# A nanobody against ATP phosphoribosyltransferase

The site on ATP phosphoribosyltransferase from Leptospirillum mixes greasy helical side chains with charged ones and with loop backbone. A binder must cover nonpolar surface without stranding the polar groups beside it. Every structure and binding change below comes from computational prediction rather than laboratory measurement.

Target sequence: MNRSERIEKSSGKGTGSLSLALAKGKLLTDTMEILESAGYRFPDFSPGSRKLTFLSEDGSLEILMVRGSDVLSYVEYGGAHMGVVGLDLILEEDRPVLEPLDLKIGFCRLVVAAPLGQEGPPPLGRPIRVATKYPRLAEKYYVSRGVSVEILKLHGSLELAPKVGLSDRIVDLVATGKTIRENHLEIVDEILASTGRIVVSRAAWPQRNQAIRSFLERIVPHVPKDPVISS

Starting design, a 120-residue nanobody: QVQLQESGGGLVQPGGSLRLSCAASGSSSSIPIMGWYRQDPGKGRELVALIRRSGDAGYAGSVKGRFTISRDNAKNTVYLEMSSLKPEDTAVYYCNAIGWIDEVTLERFWGQGTQVTVSS

In silico complex, binder last:
């Protein structure tokens, strides 16, 4: 194997561009607005496109469209150099990624909610039952307060669990609190505030940190100054 | 943590000049972007000017040609030379820095603000 052949392969497109994993949903539009304000252009991008990759016009940044639940996996295992994901999932999944920048978008709160009139102390003689999509965060919340908890992990429709007797509380994300109130629940505490974050592959950092630092420095002037709810 | 100390605000007549300065301390030394924002009474905070470590600067349209931003990278200090001041330039001016607080984390920091009042 000669050195010239390896040098030509290493200088190809795959070694030049950075990749950013994004998911359709709350954070996509706002992330794309930040990128466009920073001067990135994606001529093939449209909200209805079925393409899975979009390269910026200058060839420096490639968007990888993935499921929201897969963003952290793509970044952790090196399928993407970077990704955008909410702090709630970063903390819940506790995967080994770097988190260099808060984009201040997609503001929401992880809260404890109870049925109206049932905010009282936990029942004597048994654990408090909590329905949630976030079992690790919910457990950490109750354990840190010395309260015995039994977690029911659900993927959605958490507001139903107290109604049908499956739980005493829910732990869920809220932006405005409308769904909580419409289902006759009351917020009794806040566990954390969440915004969309840039995450970086630990493997990519030693190899690409100058490119990643330059990218972050290019976009950060266009990040909102205060947290905003995603459009 | 980066700490920002502003100085140079005050009362000035229309058409006058002021020089704001802001020194950054407590960083491990990497502050790629510094700048100034301002907040009018009853309004949101708006960008005035930014400057990169390279010296590349950007200005809001309302101040372009009247304000000049500069920085001393050795002192981690940013300056705003304001000339031809107008009553609408009256605001609290906030120093802003974007810095690497460790090898991997990039954050934005704010000063406490300095009042600039332009009044006859």
């Amino acid at each position: 194997m000669n050195r010239s052949e390896r040098i030509e392969k290493s200088s190809g497109k795959g070694t030049g561009s950075l990749s950013l994993a994004l998911a359709k949903g709350k954070l996509l539009t706002d992330t794309m607005e930040i990128l466009e304000s920073a001067g990135y252009r994606f001529p093939d991008f449209s909200p209805g496109s079925r393409k899975l990759t979009f390269l910026s016009e200058d060839g420096s940044l490639e968007i990888l469209m993935v499921r929201g639940s897969d963003v952290l996996s793509y970044v952790e295992y090196g399928g993407a150099h970077m990704g955008v994901v909410g702090l709630d999932l970063i903390l819940e999944e506790d995967r080994p990624v770097l988190e260099p920048l808060d984009l201040k978008i997609g503001f929401c709160r992880l809260v404890v909610a109870a049925p109206l009139g049932q905010e009282g102390p936990p029942p004597l003689g048994r654990p408090i039952r909590v329905a949630t999509k976030y079992p690790r965060l919910a457990e950490k919340y109750y354990v840190s307060r010395g309260v015995s908890v039994e977690i029911l992990k659900l993927h959605g429709s958490l507001e139903l669990a107290p109604k049908v007797g499956l739980s005493d509380r829910i732990v869920d994300l809220v932006a405005t609190g409308k769904t909580i109130r419409e289902n006759h629940l009351e917020i009794v505490d806040e566990i954390l505030a969440s915004t969309g974050r840039i995450v970086v592959s630990r493997a990519a950092w030693p190899q690409r940190n100058q490119a990643i630092r330059s990218f972050l420095e290019r976009i950060v002037p266009h990040v909102p100054k205060d947290p905003v709810i995603s459009s | 943590q980066v700490q920002l100390q502003e100085s140079g605000g005050g009362l000035v007549q229309p058409g006058g000049s002021l020089r704001l300065s802001c020194a950054a301390s407590g960083s491990s030394s990497s502050i790629p972007i510094m700048g100034w924002y301002r907040q009018d009474p009853g309004k949101g905070r708006e960008l005035v000017a930014l400057i990169r470590r390279s010296g590349d600067a950007g200005y809001a349209g309302s101040v372009k040609g009247r304000f000049t931003i500069s920085r001393d990278n050795a002192k981690n200090t940013v300056y705003l030379e304001m000339s031809s001041l107008k009553p609408e330039d009256t605001a609290v001016y906030y120093c802003n820095a974007i810095g690497w607080i460790d090898e991997v984390t990039l954050e934005r920091f704010w000063g406490q603000g300095t009042q600039v009042t332009v009044s006859s």

Residues are numbered sequentially along each chain, not by an antibody scheme. Mutations are in the binder, and each variant is built on and compared with the current lead, initially the starting design.

## CDR2 and CDR3 along the target helix

L50D is predicted to be affinity-neutral. Leu50 in CDR2 rests against target Pro221, whereas Asp50 keeps no steady contact. Binder Ile98 picks up Pro221 and binder Leu106 reaches target Glu217, which may compensate. The current lead stays.

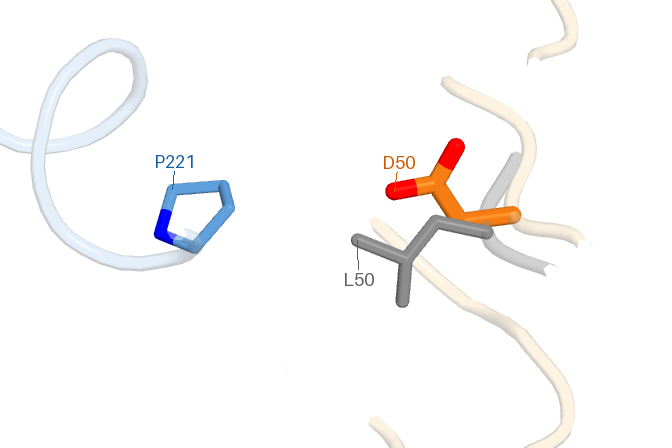
L50D near target Pro221, with the old side chain gray, the new one orange and target residues blue. In every panel, a dashed line is a polar contact in that particular model; the text counts only contacts that most of the models share.

R53Y with R108H is predicted to leave the binder far less able to bind. Arg53 in CDR2 only grazes target Glu217, and Tyr53 has no steady partner. In CDR3, His108 retains the arginine's hydrogen bond to the target Val220 backbone and adds packing there. These contacts do not explain the loss.

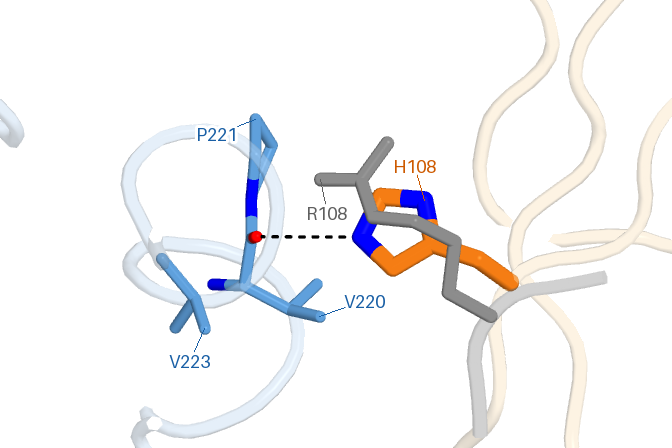
R108H beside target Val220, Pro221 and Val223.

If L106D and R108L are introduced, the predicted verdict is severe impairment. In the current lead, CDR3 Leu106 packs against target Leu216 and Val220 and forms a backbone-to-backbone hydrogen bond with target Pro100. The variant has no reliable pose. Aspartate would bring charge to a greasy patch, and a leucine side chain at 108 cannot hydrogen-bond, so either could contribute.

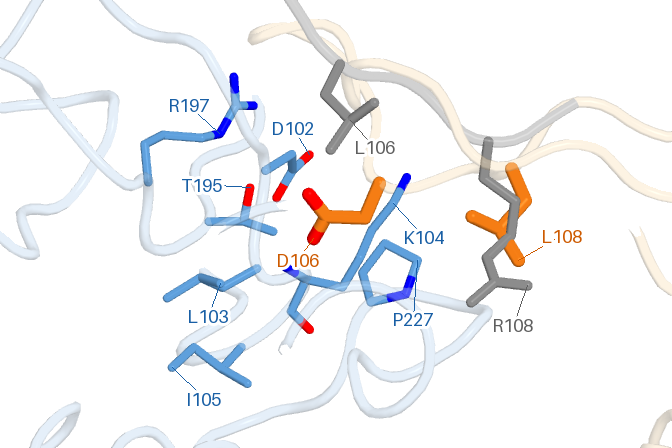
L106D and R108L laid onto the earlier pose, with target Asp102, Leu103, Lys104, Ile105, Thr195, Arg197 and Pro227.

For L106T alone, the predicted outcome is a large loss of affinity. Again, no dependable pose emerges. Threonine is shorter, more polar and branched next to the backbone, so it probably cannot fill leucine's place against target Leu216 and Val220.

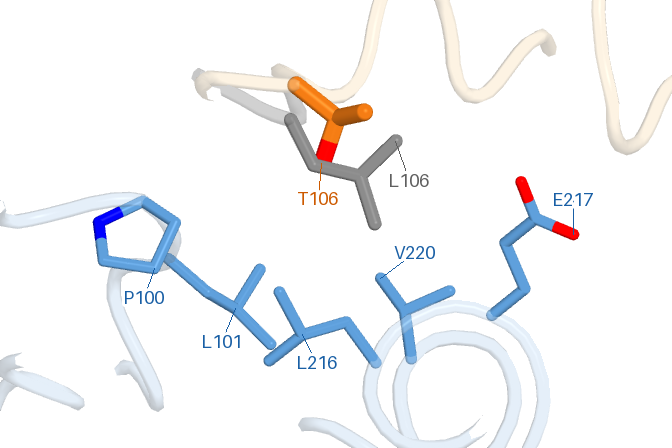
L106T laid onto the earlier pose, with target Pro100, Leu101, Leu216, Glu217 and Val220.

With R53K and L106M, predicted affinity drops sharply. Lys53 loses the faint touch on target Glu217. Met106 keeps leucine's contacts and adds Glu217, but binder Trp100 loses target Trp205. The longer, flexible methionine may unsettle CDR3, although its effect is not isolated.

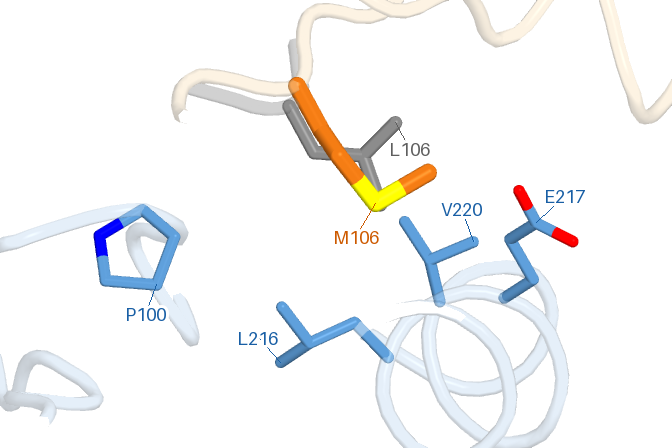
L106M among target Pro100, Leu216, Glu217 and Val220.

T105I with R108Q is predicted to make a better binder. Like the threonine, Ile105 in CDR3 only brushes target Glu99 and Pro100. Gln108 keeps the hydrogen bond to the target Val220 backbone and adds packing on that residue. Binder Ile98 gains target Pro221 and binder Leu106 gains target Glu217, while binder Val104 leaves target Trp205.

Removing a positive charge near target Lys225 may help, but the histidine variant makes the same Val220 contacts and fares badly, so neither mutation can take the credit alone. Both carry forward in the current lead.

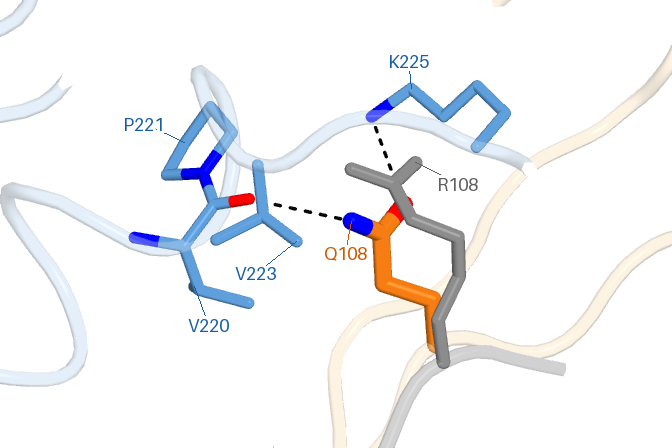
R108Q beside target Val220, Pro221, Val223 and Lys225.

E103F with L106M is predicted to be strongly affinity-reducing. Phe103 in CDR3 preserves the backbone hydrogen bond to target Arg213, and Met106 matches leucine's contacts, though binder Ile98 loses target Pro221. Losing an acid near Arg213 could matter. However, both methionine variants fare poorly, suggesting that position 106 needs leucine's shape as well as its greasiness.

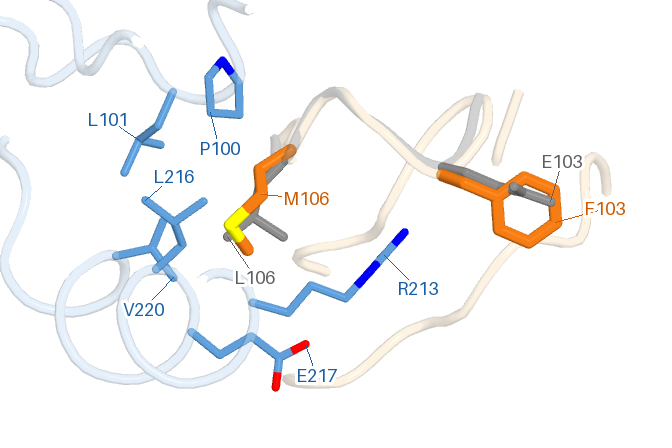
L106M and E103F with target Pro100, Leu101, Arg213, Leu216, Glu217 and Val220.

## CDR1 and neighboring loop positions

P32V is expected to leave the binder better able to bind. Proline and valine at this CDR1 position both pack against target Glu217, and binder Glu103 now forms a salt bridge with target Arg213. Valine may fit the glutamate's carbon chain better or free the loop from proline's backbone constraint. This variant becomes the current lead.

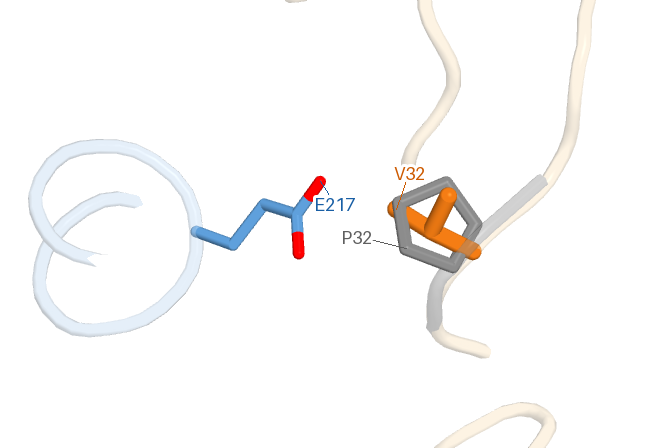
P32V against target Glu217.

If S28T is introduced, the prediction is essentially no change in binding. Neither side chain at this CDR1 position holds a target contact, so the added methyl group probably has nothing to engage.

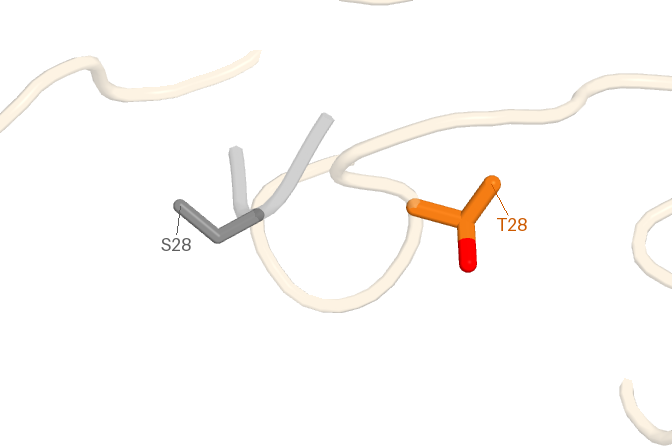
S28T, with the old binder laid onto the new pose and no target residue close enough to draw.

For I101V, the predicted outcome is about the same affinity. This CDR3 position has no steady target contact before or after. Binder Val104 gains target Leu98 while the salt bridge from binder Glu103 disappears, and the current lead stays.

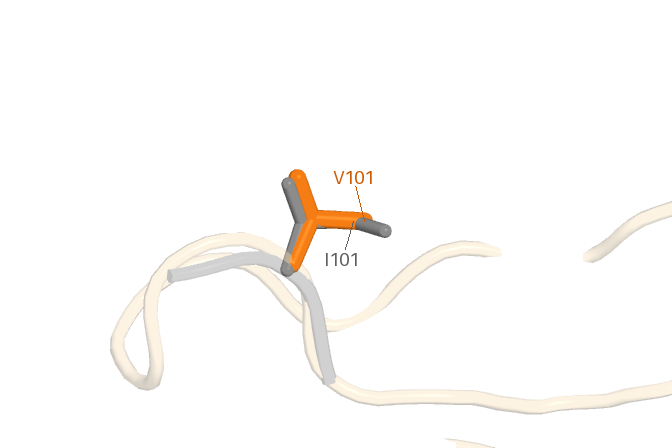
I101V, with no target residue close enough to draw.

With I105V and L106R, affinity is predicted to fall steeply. The variant cannot be placed reliably on the target. Binder Ile105 is peripheral, so the likelier cause is a long, charged arginine replacing leucine against target Leu216 and Val220.

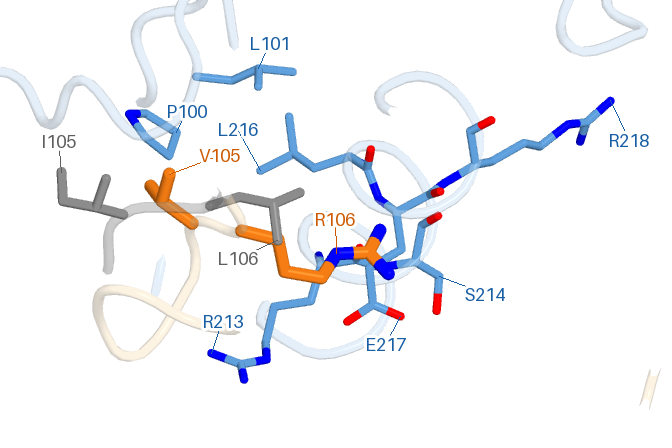
L106R and I105V laid onto the earlier pose, with target Pro100, Leu101, Arg213, Ser214, Leu216, Glu217 and Arg218.

S54D is probably neutral for predicted binding. Neither serine nor aspartate at this CDR2 position steadily touches the target, so the new charge appears to find no partner.

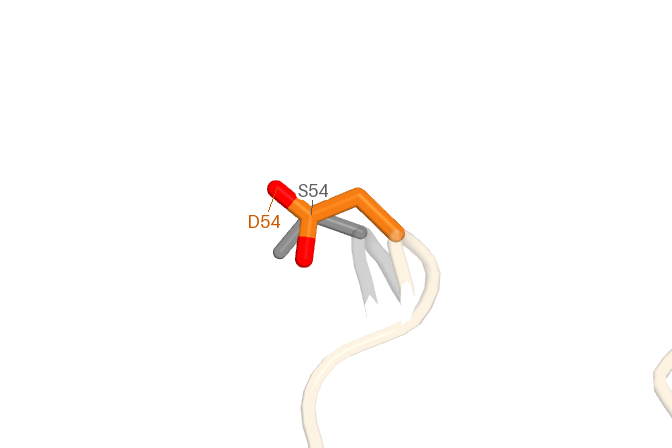
S54D, with no target residue close enough to draw.

V32L is predicted to be an affinity-reducing change. Leucine still packs on target Glu217, but neighboring binder Ile33 loses its contact with that residue. A new hydrogen bond from binder Gln108 to the target Val223 backbone evidently does not compensate. The larger side chain may crowd a spot that suits compact valine.

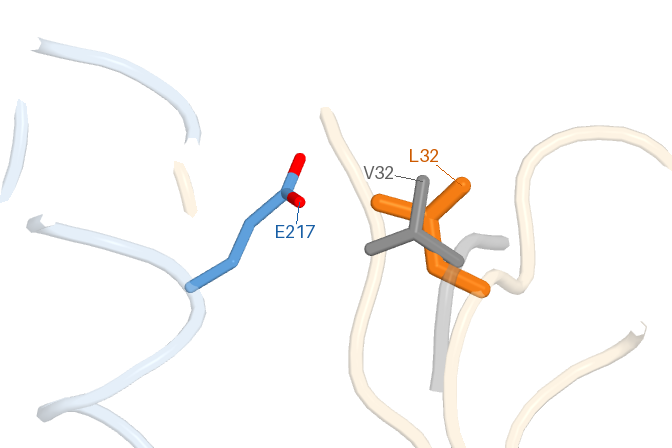
V32L against target Glu217.

## Side chains facing the helix

L50T is expected to leave the binder about as able to bind. Leucine's packing on target Pro221 dwindles to a light touch with threonine. Together with the aspartate variant, this suggests that the contact is dispensable.

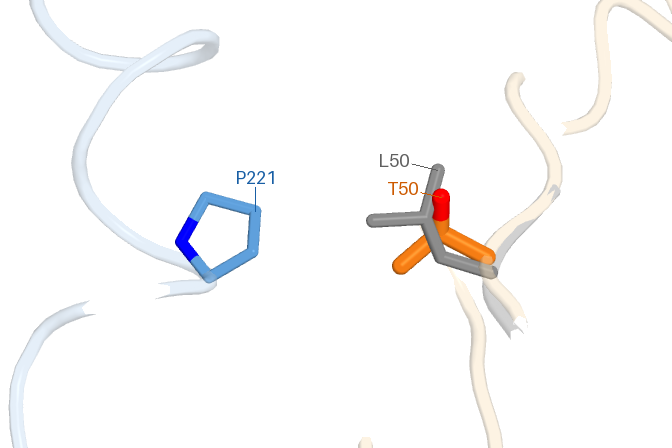
L50T near target Pro221.

If I98V is introduced, the predicted verdict is little change. The shorter CDR3 side chain keeps target Val220 but no longer reaches Pro221. The salt bridge from binder Glu103 also vanishes, again without evident cost, so it probably does not account for the gain from P32V. The current lead stays.

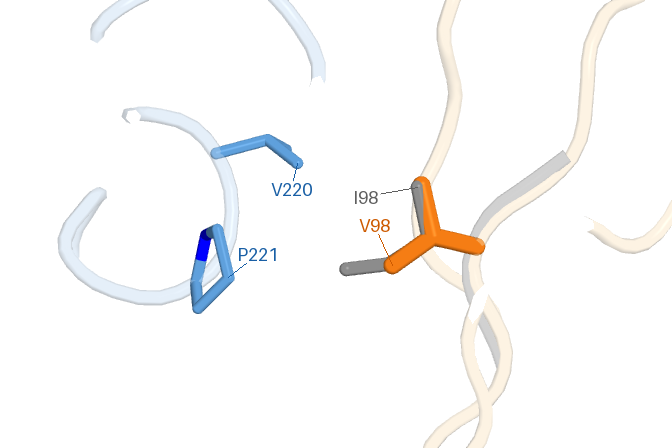
I98V beside target Val220 and Pro221.

For I33L with W100N, the predicted outcome is a large loss of affinity. In the current lead, Ile33 packs on target Glu217, while CDR3 Trp100 spans target Trp205, Arg213, Leu216 and Glu217 and hydrogen-bonds to the last. The variant has no trustworthy pose. Asparagine can donate a hydrogen bond but lacks the broad indole surface, a likely cause, though I33L may contribute.

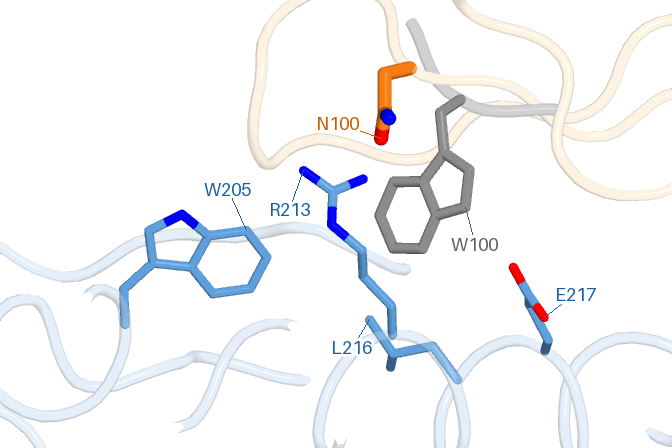
W100N among target Trp205, Arg213, Leu216 and Glu217.

With W100S and I105A, predicted affinity decreases greatly. No reliable pose is found here either. Binder Ile105 only skims target Glu99 and Pro100, so losing the tryptophan ring is the more plausible cause, although neither tryptophan replacement is tested alone.

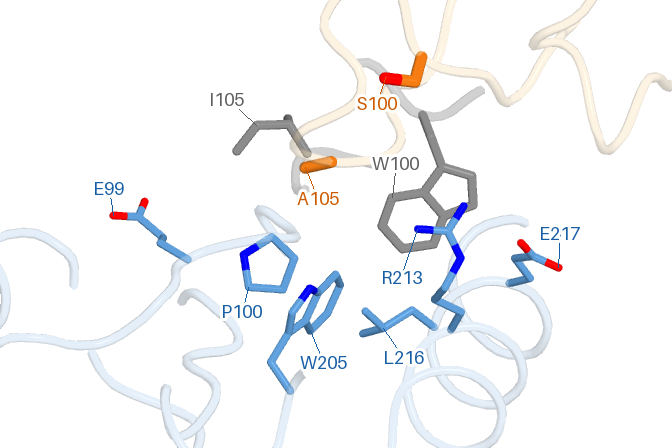
W100S and I105A laid onto the earlier pose, with target Glu99, Pro100, Trp205, Arg213, Leu216 and Glu217.

## What the site asks of a binder

The best design carries P32V, T105I and R108Q. It has a confidently modelled interface and is predicted to bind far better than the starting design.

Final sequence: QVQLQESGGGLVQPGGSLRLSCAASGSSSSIVIMGWYRQDPGKGRELVALIRRSGDAGYAGSVKGRFTISRDNAKNTVYLEMSSLKPEDTAVYYCNAIGWIDEVILEQFWGQGTQVTVSS

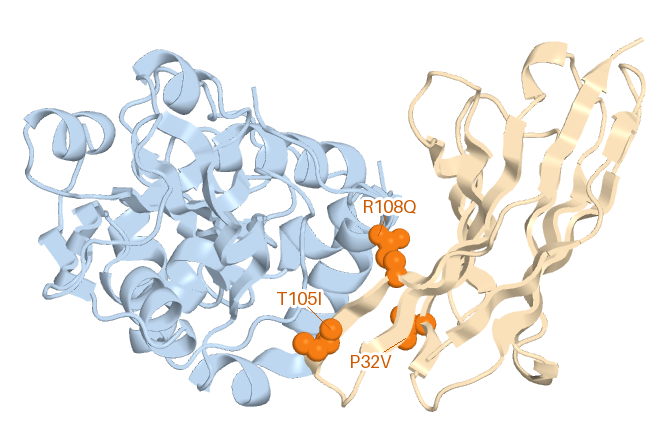
The final complex, with the target pale blue, the binder pale orange and side chains that differ from the start as orange spheres.

The predictions favor two CDR3 anchors. Trp100 lays a large aromatic ring across target Trp205, Arg213 and Leu216 while hydrogen-bonding to Glu217. Leu106 covers target Leu216 and Val220 while its backbone pairs with target Pro100. Around them, the predictions favor compact valine at binder position 32 against target Glu217, and Gln108, accompanied by Ile105, bonding to the target Val220 backbone.

Binder positions 28, 50, 54, 98 and 101 tolerate the substitutions tried, with no predicted gain. The predictions argue against small polar residues in place of Trp100, leucine at 32, and charged, polar or differently shaped replacements for Leu106.